Residue replacements in a nanobody against a Pseudomonas DUF1652 protein

The target is a DUF1652 domain-containing protein from an unclassified Pseudomonas.

Target sequence: MFLSALELRNIIESSFLPKRCQCTLSPELSMTIKVFGDHQTDQLDLIVTGIDASALTGCREINELIAGLRQELANRAGNQQLRVRAL

Starting nanobody, numbered sequentially along the chain: EVQLVESGGGLVQPGGSLRLSCAASGRTFRFFNMGWYRQAPGKGRELVAGINGSGSRTGYADSVKGRFTISRDNAKNTLYLQMNSLRPEDTAVYYCAFGLGLGFRSRGDDVKYWGQGTLVTVSS

Predicted complex (target, then binder):
């Protein structure tokens, strides 16, 4: 299945709501995903670059990418929680 | 959490060969453009070879074309660099990285996921 660049970006950006997410795509099909924190508009909870959008050929692939990125977000939040308790 | 572990470096004579491996963690390996960087003592880091997520497109620095081959095995979450016809100027610490733009335009500014590197020494 071949999605337009706009459709792909919309799916990815909506997958992280309520967190703000910016997804950009280069002409070479290299994609950057930024997921921002809840407290400051310029603080990033996650940035990944160099995603090969040509590998996102269908819903299964998109869902696998999103699941992996959500797991990374959860891991980072857990590390943040541990630091707060250590204080 | 994404982790990258390089291996396969060592001491080798000029004209020799080595194969570097990069083991990656995580379920998203197959979606990332990846590459090998190297840094010689007293010099800046340079991108040596890059490969897209599917492995269908590759690119090489001019200094290594014809001698080095980048490849990946997405089932094993592993990136490879086959280095043949090694020269003393190939001596460097080699790093695996992801987040590359194809055509060597990735700046690496946001790259936080380097391994510790693997040393390749080419000397007689």
């Amino acid at each position: 299945m071949f999605l337009s660049a706009l459709e792909l970006r919309n799916i990815i950006e909506s997958s992280f709501l309520p967190k703000r997410c910016q997804c950009t795509l280069s002409p070479e099909l290299s994609m950057t995903i930024k997921v921002f924190g809840d407290h400051q508009t310029d603080q990033l909870d996650l940035i990944v670059t160099g995603i090969d959008a040509s590998a996102l050929t269908g819903c299964r692939e998109i869902n696998e990418l999103i699941a992996g990125l959500r797991q990374e977000l959860a891991n980072r939040a857990g590390n943040q929680q541990l630091r707060v308790r250590a204080l | 959490e994404v982790q990258l572990v390089e291996s396969g470096g060592g001491l080798v004579q000029p004209g020799g060969s080595l194969r570097l491996s990069c083991a990656a963690s995580g379920r998203t390996f197959r979606f990332f453009n990846m590459g090998w960087y190297r840094q010689a003592p007293g010099k800046g880091r340079e991108l040596v070879a890059g490969i897209n997520g599917s492995g269908s497109r590759t690119g090489y620095a001019d200094s290594v074309k014809g001698r080095f081959t980048i490849s990946r095995d997405n089932a094993k979450n592993t990136l490879y660099l086959q280095m043949n016809s090694l020269r003393p100027e190939d001596t460097a610490v080699y790093y695996c990285a992801f987040g590359l733009g194809l055509g060597f335009r990735s700046r690496g500014d946001d790259v936080k996921y380097w391994g510790q590197g693997t040393l390749v020494t080419v000397s007689s």

All structures and outcomes here are computed predictions, and none has been confirmed by experiment.

The first trial makes the replacement Arg30His in the nanobody's CDR1, and it ranks far worse than the starting design. Arginine forms a salt bridge with Glu64 on a target helix, whereas the histidine variant has no reliable binding pose. Histidine is shorter and mostly uncharged, so it probably cannot sustain that pairing.

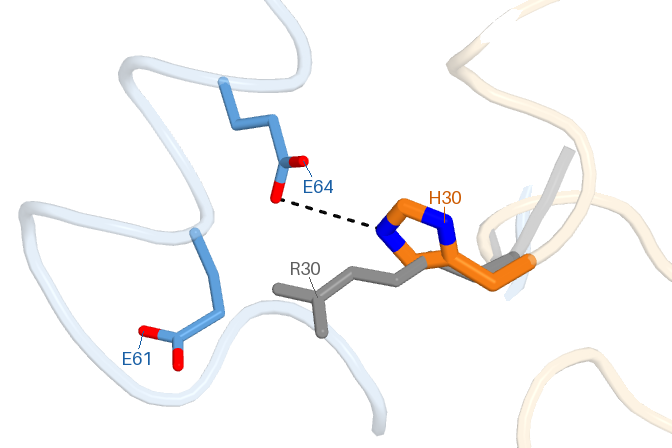
Arg30His near target Glu61 and Glu64, with the old side chain gray, the new one orange and target residues blue. These views use one predicted model apiece and draw its polar contacts as dashes; the text counts only contacts that most of the models share.

Arg105Asn, in CDR3, also ranks far worse. This arginine pairs with Glu28 in a target loop, and with asparagine the nanobody cannot be placed with confidence. Losing both reach and positive charge is the likely cause.

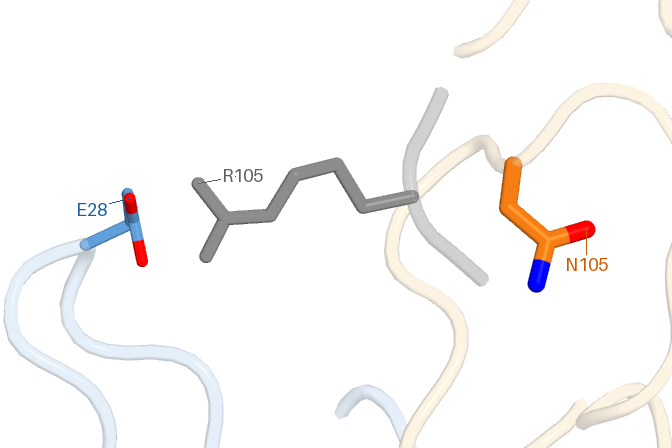
Arg105Asn laid onto the earlier pose, with target Glu28.

Phe32Ala, in CDR1, is predicted to be deleterious. The phenyl ring rests against Val48 and Ile51 on a target strand, but alanine only grazes the target's Gly50, and the pose moves. A methyl group seems too small to cover this hydrophobic patch.

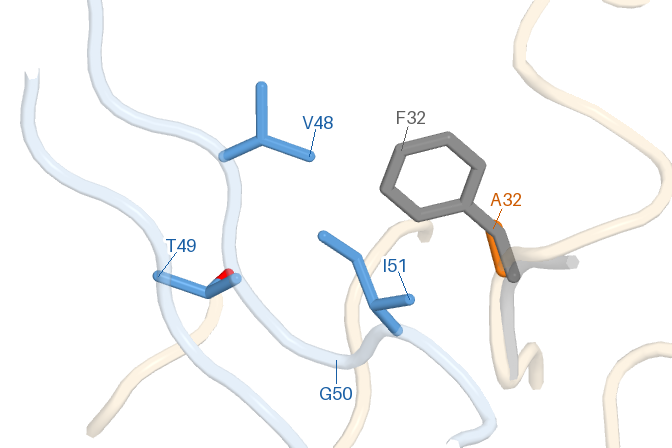
Phe32Ala beside target Val48, Thr49, Gly50 and Ile51.

Next door, Asn33Pro gives a far poorer predicted binder. Asparagine hydrogen-bonds to the backbone of the target's Gly50 through both its main chain and its side chain, and lies against Asp52. Proline has neither a backbone NH nor a polar side chain, which may explain why no credible pose emerges.

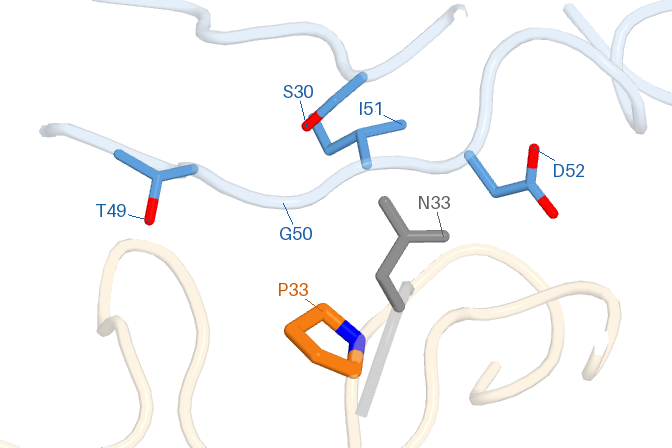
Asn33Pro with target Ser30, Thr49, Gly50, Ile51 and Asp52.

Asp110Tyr, in CDR3, ranks worse. Aspartate only brushes the target's Ile47 and Thr49, and tyrosine finds no stable contact. The nanobody shifts, and the backbone of its Gly99 loses a hydrogen bond to Thr49. The cost may therefore be indirect, with the bulky ring disturbing how the loop sits.

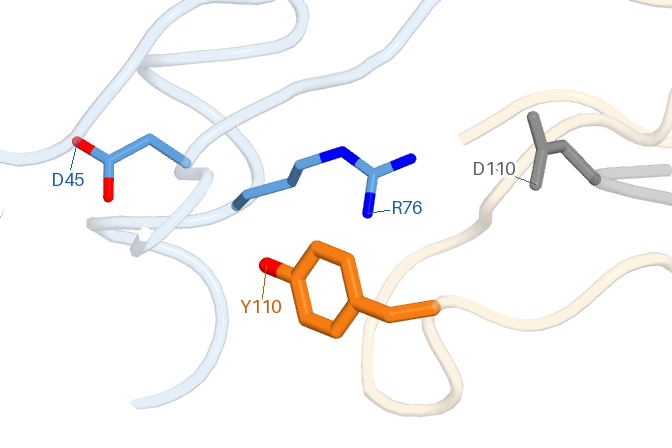
Asp110Tyr with target Asp45 and Arg76, the old binder laid onto the new pose.

With Asn33Ser, the nanobody ranks far worse and has no dependable pose. Unlike proline, serine keeps the backbone NH, so main-chain bonding capacity alone appears insufficient. The asparagine side chain, which reaches the backbone of target Gly50, probably matters in its own right.

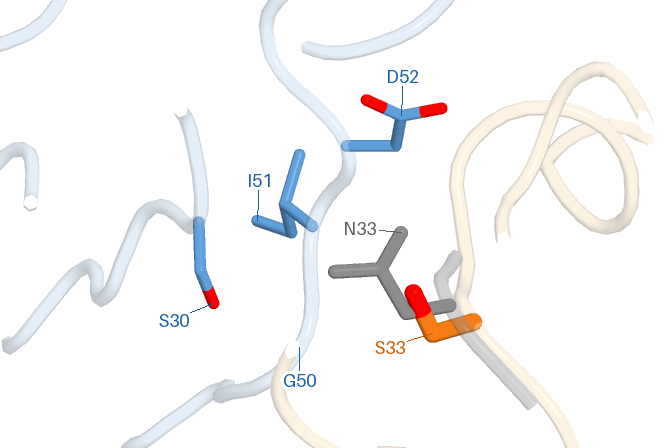
Asn33Ser with target Ser30, Gly50, Ile51 and Asp52.

Arg30Ile is predicted to be strongly deleterious. Isoleucine cannot form the salt bridge to target Glu64, and the pose again becomes uncertain. Together with the histidine result, this suggests that the position needs a long, positively charged side chain.

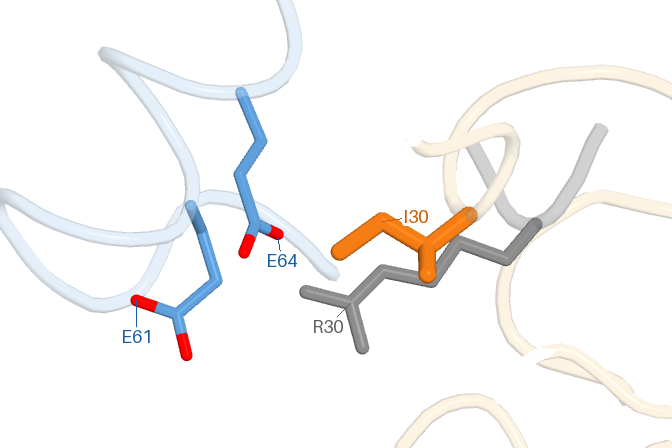
Arg30Ile near target Glu61 and Glu64.

Lys112Leu, in CDR3, ranks better and becomes the working design in place of the starting sequence. Lysine has no lasting contact, while leucine settles against the target's Val48, a natural hydrophobic partner. The pose adjusts: the backbones of nanobody Gly99 and Asp110 gain hydrogen bonds to the target's Gly50 backbone and Thr49, respectively. Meanwhile, nanobody Thr28 eases away from target Gly68, and Asn33 from Asp52. The gain plausibly comes from both the new packing and the closer fit of CDR3 along the strand.

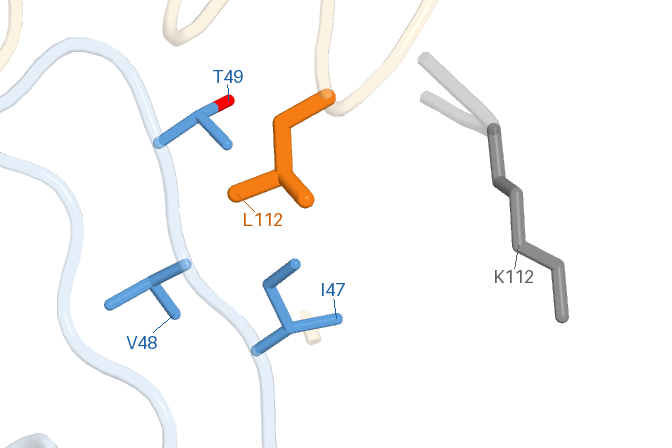
Lys112Leu with target Ile47, Val48 and Thr49, the old binder laid onto the new pose.

Gly101Tyr, also in CDR3, is predicted to be neutral and is not kept. Glycine skims the target's Ser30 and Gly50, whereas tyrosine lies against both, reaches Ser26 and hydrogen-bonds to Thr32. Nanobody Asn33 regains contact with target Asp52, but Gly99 loses its main-chain bond to Gly50. These changes may cancel, so a larger contact surface need not improve a design.

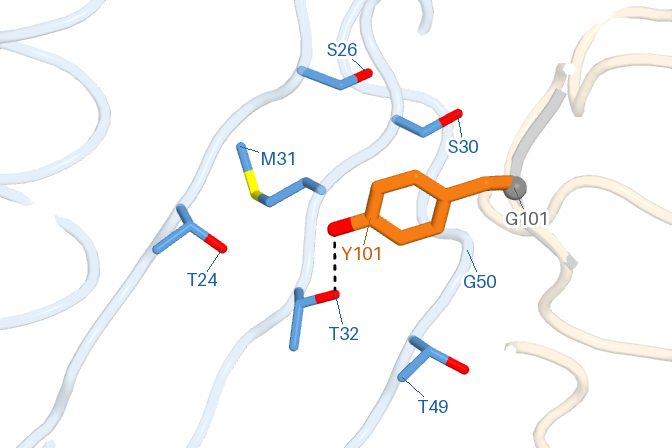
Gly101Tyr with target Thr24, Ser26, Ser30, Met31, Thr32, Thr49 and Gly50.

Phe31Tyr, in CDR1, ranks about level with the working design, which stays as it is. Phenylalanine nestles among the target's Leu56, Glu61, Glu64 and Leu65, with its main chain bonded to that of Asp52. Tyrosine keeps most of this, adds contact with Ala55 and hydrogen-bonds to Glu64, while Leu65 passes to the nanobody's Phe32. The site seems to accommodate the hydroxyl without rewarding it.

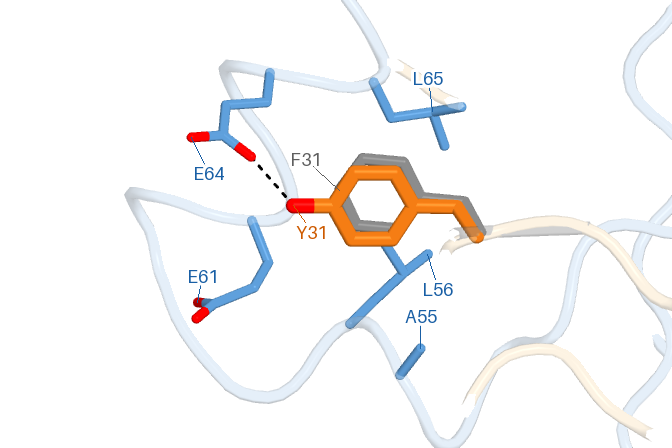
Phe31Tyr among target Ala55, Leu56, Glu61, Glu64 and Leu65.

Phe31Val yields a poorer predicted binder. Valine preserves the main-chain bond to target Asp52 and touches Ala55 and Leu56, but falls short of Glu61, Glu64 and Leu65. Nanobody Asn33 also loses its side-chain bond to target Gly50. An aromatic ring is apparently the right size to span the gap to the helix.

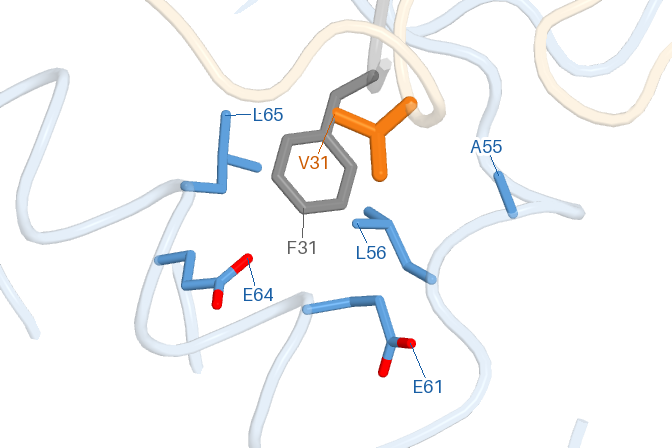
Phe31Val among target Ala55, Leu56, Glu61, Glu64 and Leu65.

Asn33Gln ranks far worse. In the working design, asparagine hydrogen-bonds to the target's Ser30 as well as Gly50, while the glutamine variant has no trustworthy pose. Glutamine offers the same amide, one carbon farther out. Taken with proline and serine, this points to a need for both the chemistry and the exact length of asparagine.

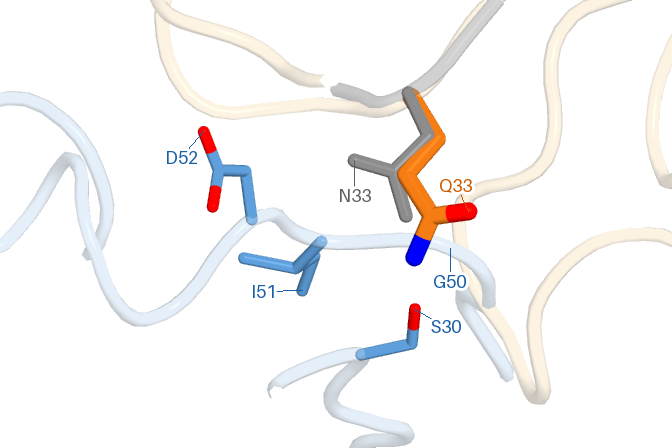
Asn33Gln laid onto the earlier pose, with target Ser30, Gly50, Ile51 and Asp52.

Thr28Leu, in CDR1, is predicted to be beneficial and joins Lys112Leu in the working design. Threonine makes only glancing contact with Glu64, Leu65 and Gly68 on the target helix, and leucine fits snugly against them. Glycine leaves an open patch on a helix, which a longer nonpolar side chain can plausibly fill. The gain comes despite the nanobody's Glu1 moving near the like-charged target Glu72.

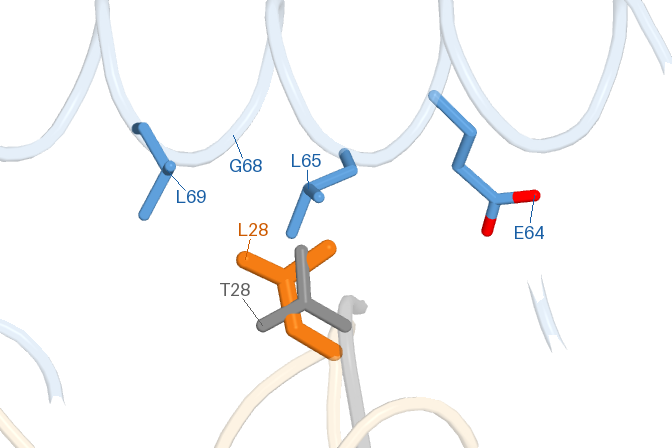
Thr28Leu against target Glu64, Leu65, Gly68 and Leu69.

Leu28Phe ranks worse, so leucine stays. The ring still meets the target's Leu65 and Gly68 but gives up Glu64. Elsewhere, nanobody Phe32 gains contact with target Gly50, and the Glu1 backbone loses a hydrogen bond to target Glu72. Shape seems to count alongside hydrophobicity, with the rigid ring fitting less well than leucine.

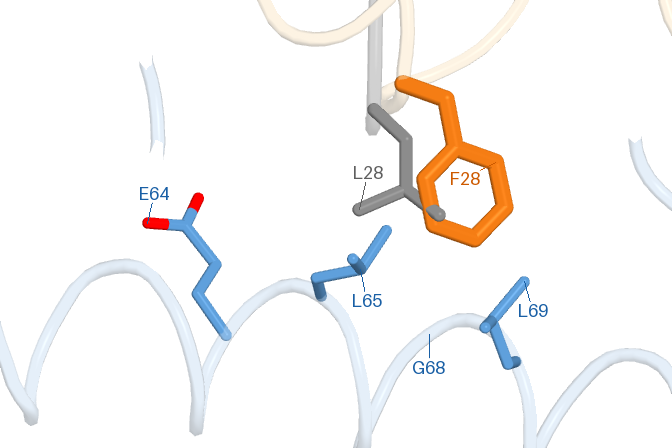
Leu28Phe against target Glu64, Leu65, Gly68 and Leu69.

Leu28Lys makes a far poorer predicted binder and is discarded. Lysine forms a salt bridge with target Glu64 but abandons Leu65 and Gly68. Nanobody Arg27 pairs with target Glu72 while coming close to the like-charged Arg76, and Glu1 loses its backbone bond to Glu72. The new salt bridges apparently cannot make up for the lost nonpolar packing.

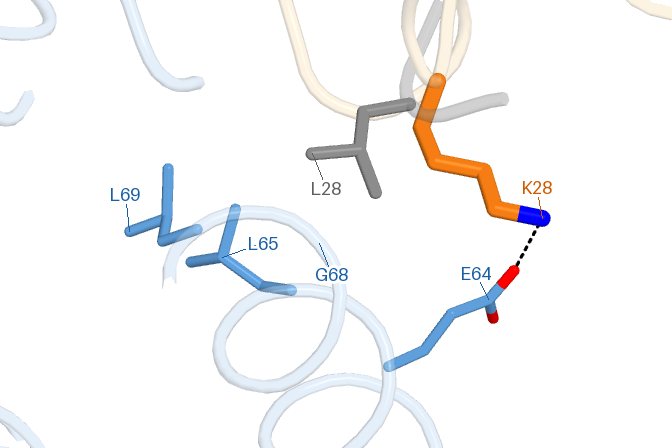
Leu28Lys against target Glu64, Leu65, Gly68 and Leu69.

Asn52Ser, in CDR2, leaves the ranking essentially unchanged and is not carried forward. Asparagine hydrogen-bonds to the target's Asp52 and Ser54, whereas serine scarcely reaches Asp52. Nanobody Glu1 also ceases to crowd target Glu72. The contacts do not clearly explain why losing these bonds costs so little.

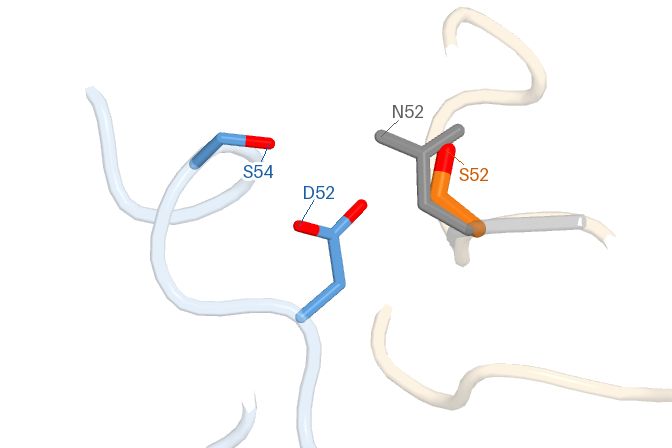
Asn52Ser with target Asp52 and Ser54.

The best design overall is Thr28Leu/Lys112Leu, which ranks far better than the start and has a confidently predicted interface.

Final sequence: EVQLVESGGGLVQPGGSLRLSCAASGRLFRFFNMGWYRQAPGKGRELVAGINGSGSRTGYADSVKGRFTISRDNAKNTLYLQMNSLRPEDTAVYYCAFGLGLGFRSRGDDVLYWGQGTLVTVSS

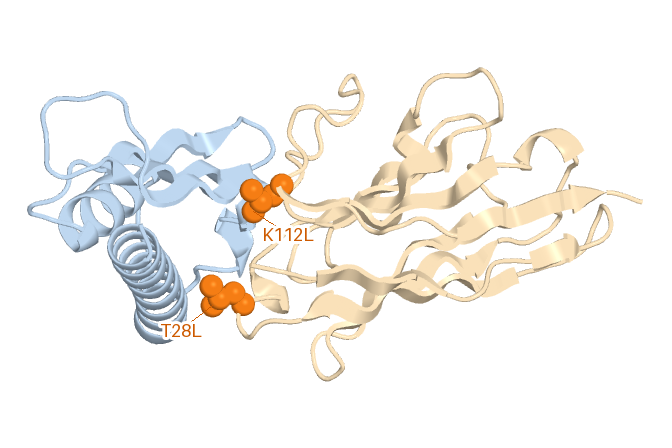
The final complex, with the target pale blue, the nanobody pale orange and side chains that differ from the start as orange spheres.

For this target, the predictions favor a binder that combines precise hydrogen bonding along the strand from Thr49 to Asp52 with well-fitted hydrophobic packing beside it. Nanobody CDR1 carries much of the interface. It needs asparagine at 33 for target Gly50, arginine at 30 for Glu64, phenylalanine or tyrosine at 31 to reach the helix, and a large nonpolar residue such as phenylalanine at 32 for Val48 and Ile51. Leucine is favored at 28, against target Leu65 and Gly68, and at 112, against Val48. Arginine at 105 is worth keeping, although its salt bridge to target Glu28 is not among the final design's contacts. Nanobody positions 52 and 101 tolerate serine and tyrosine, respectively, without gain.

The predictions argue against replacing Asn33 even with similar residues, removing the charge at 30 or 105, shrinking 31 or 32, and placing tyrosine at 110 or phenylalanine or lysine at 28. Here, filling a nonpolar patch with a side chain of suitable shape is more promising than adding a hydrogen bond or salt bridge.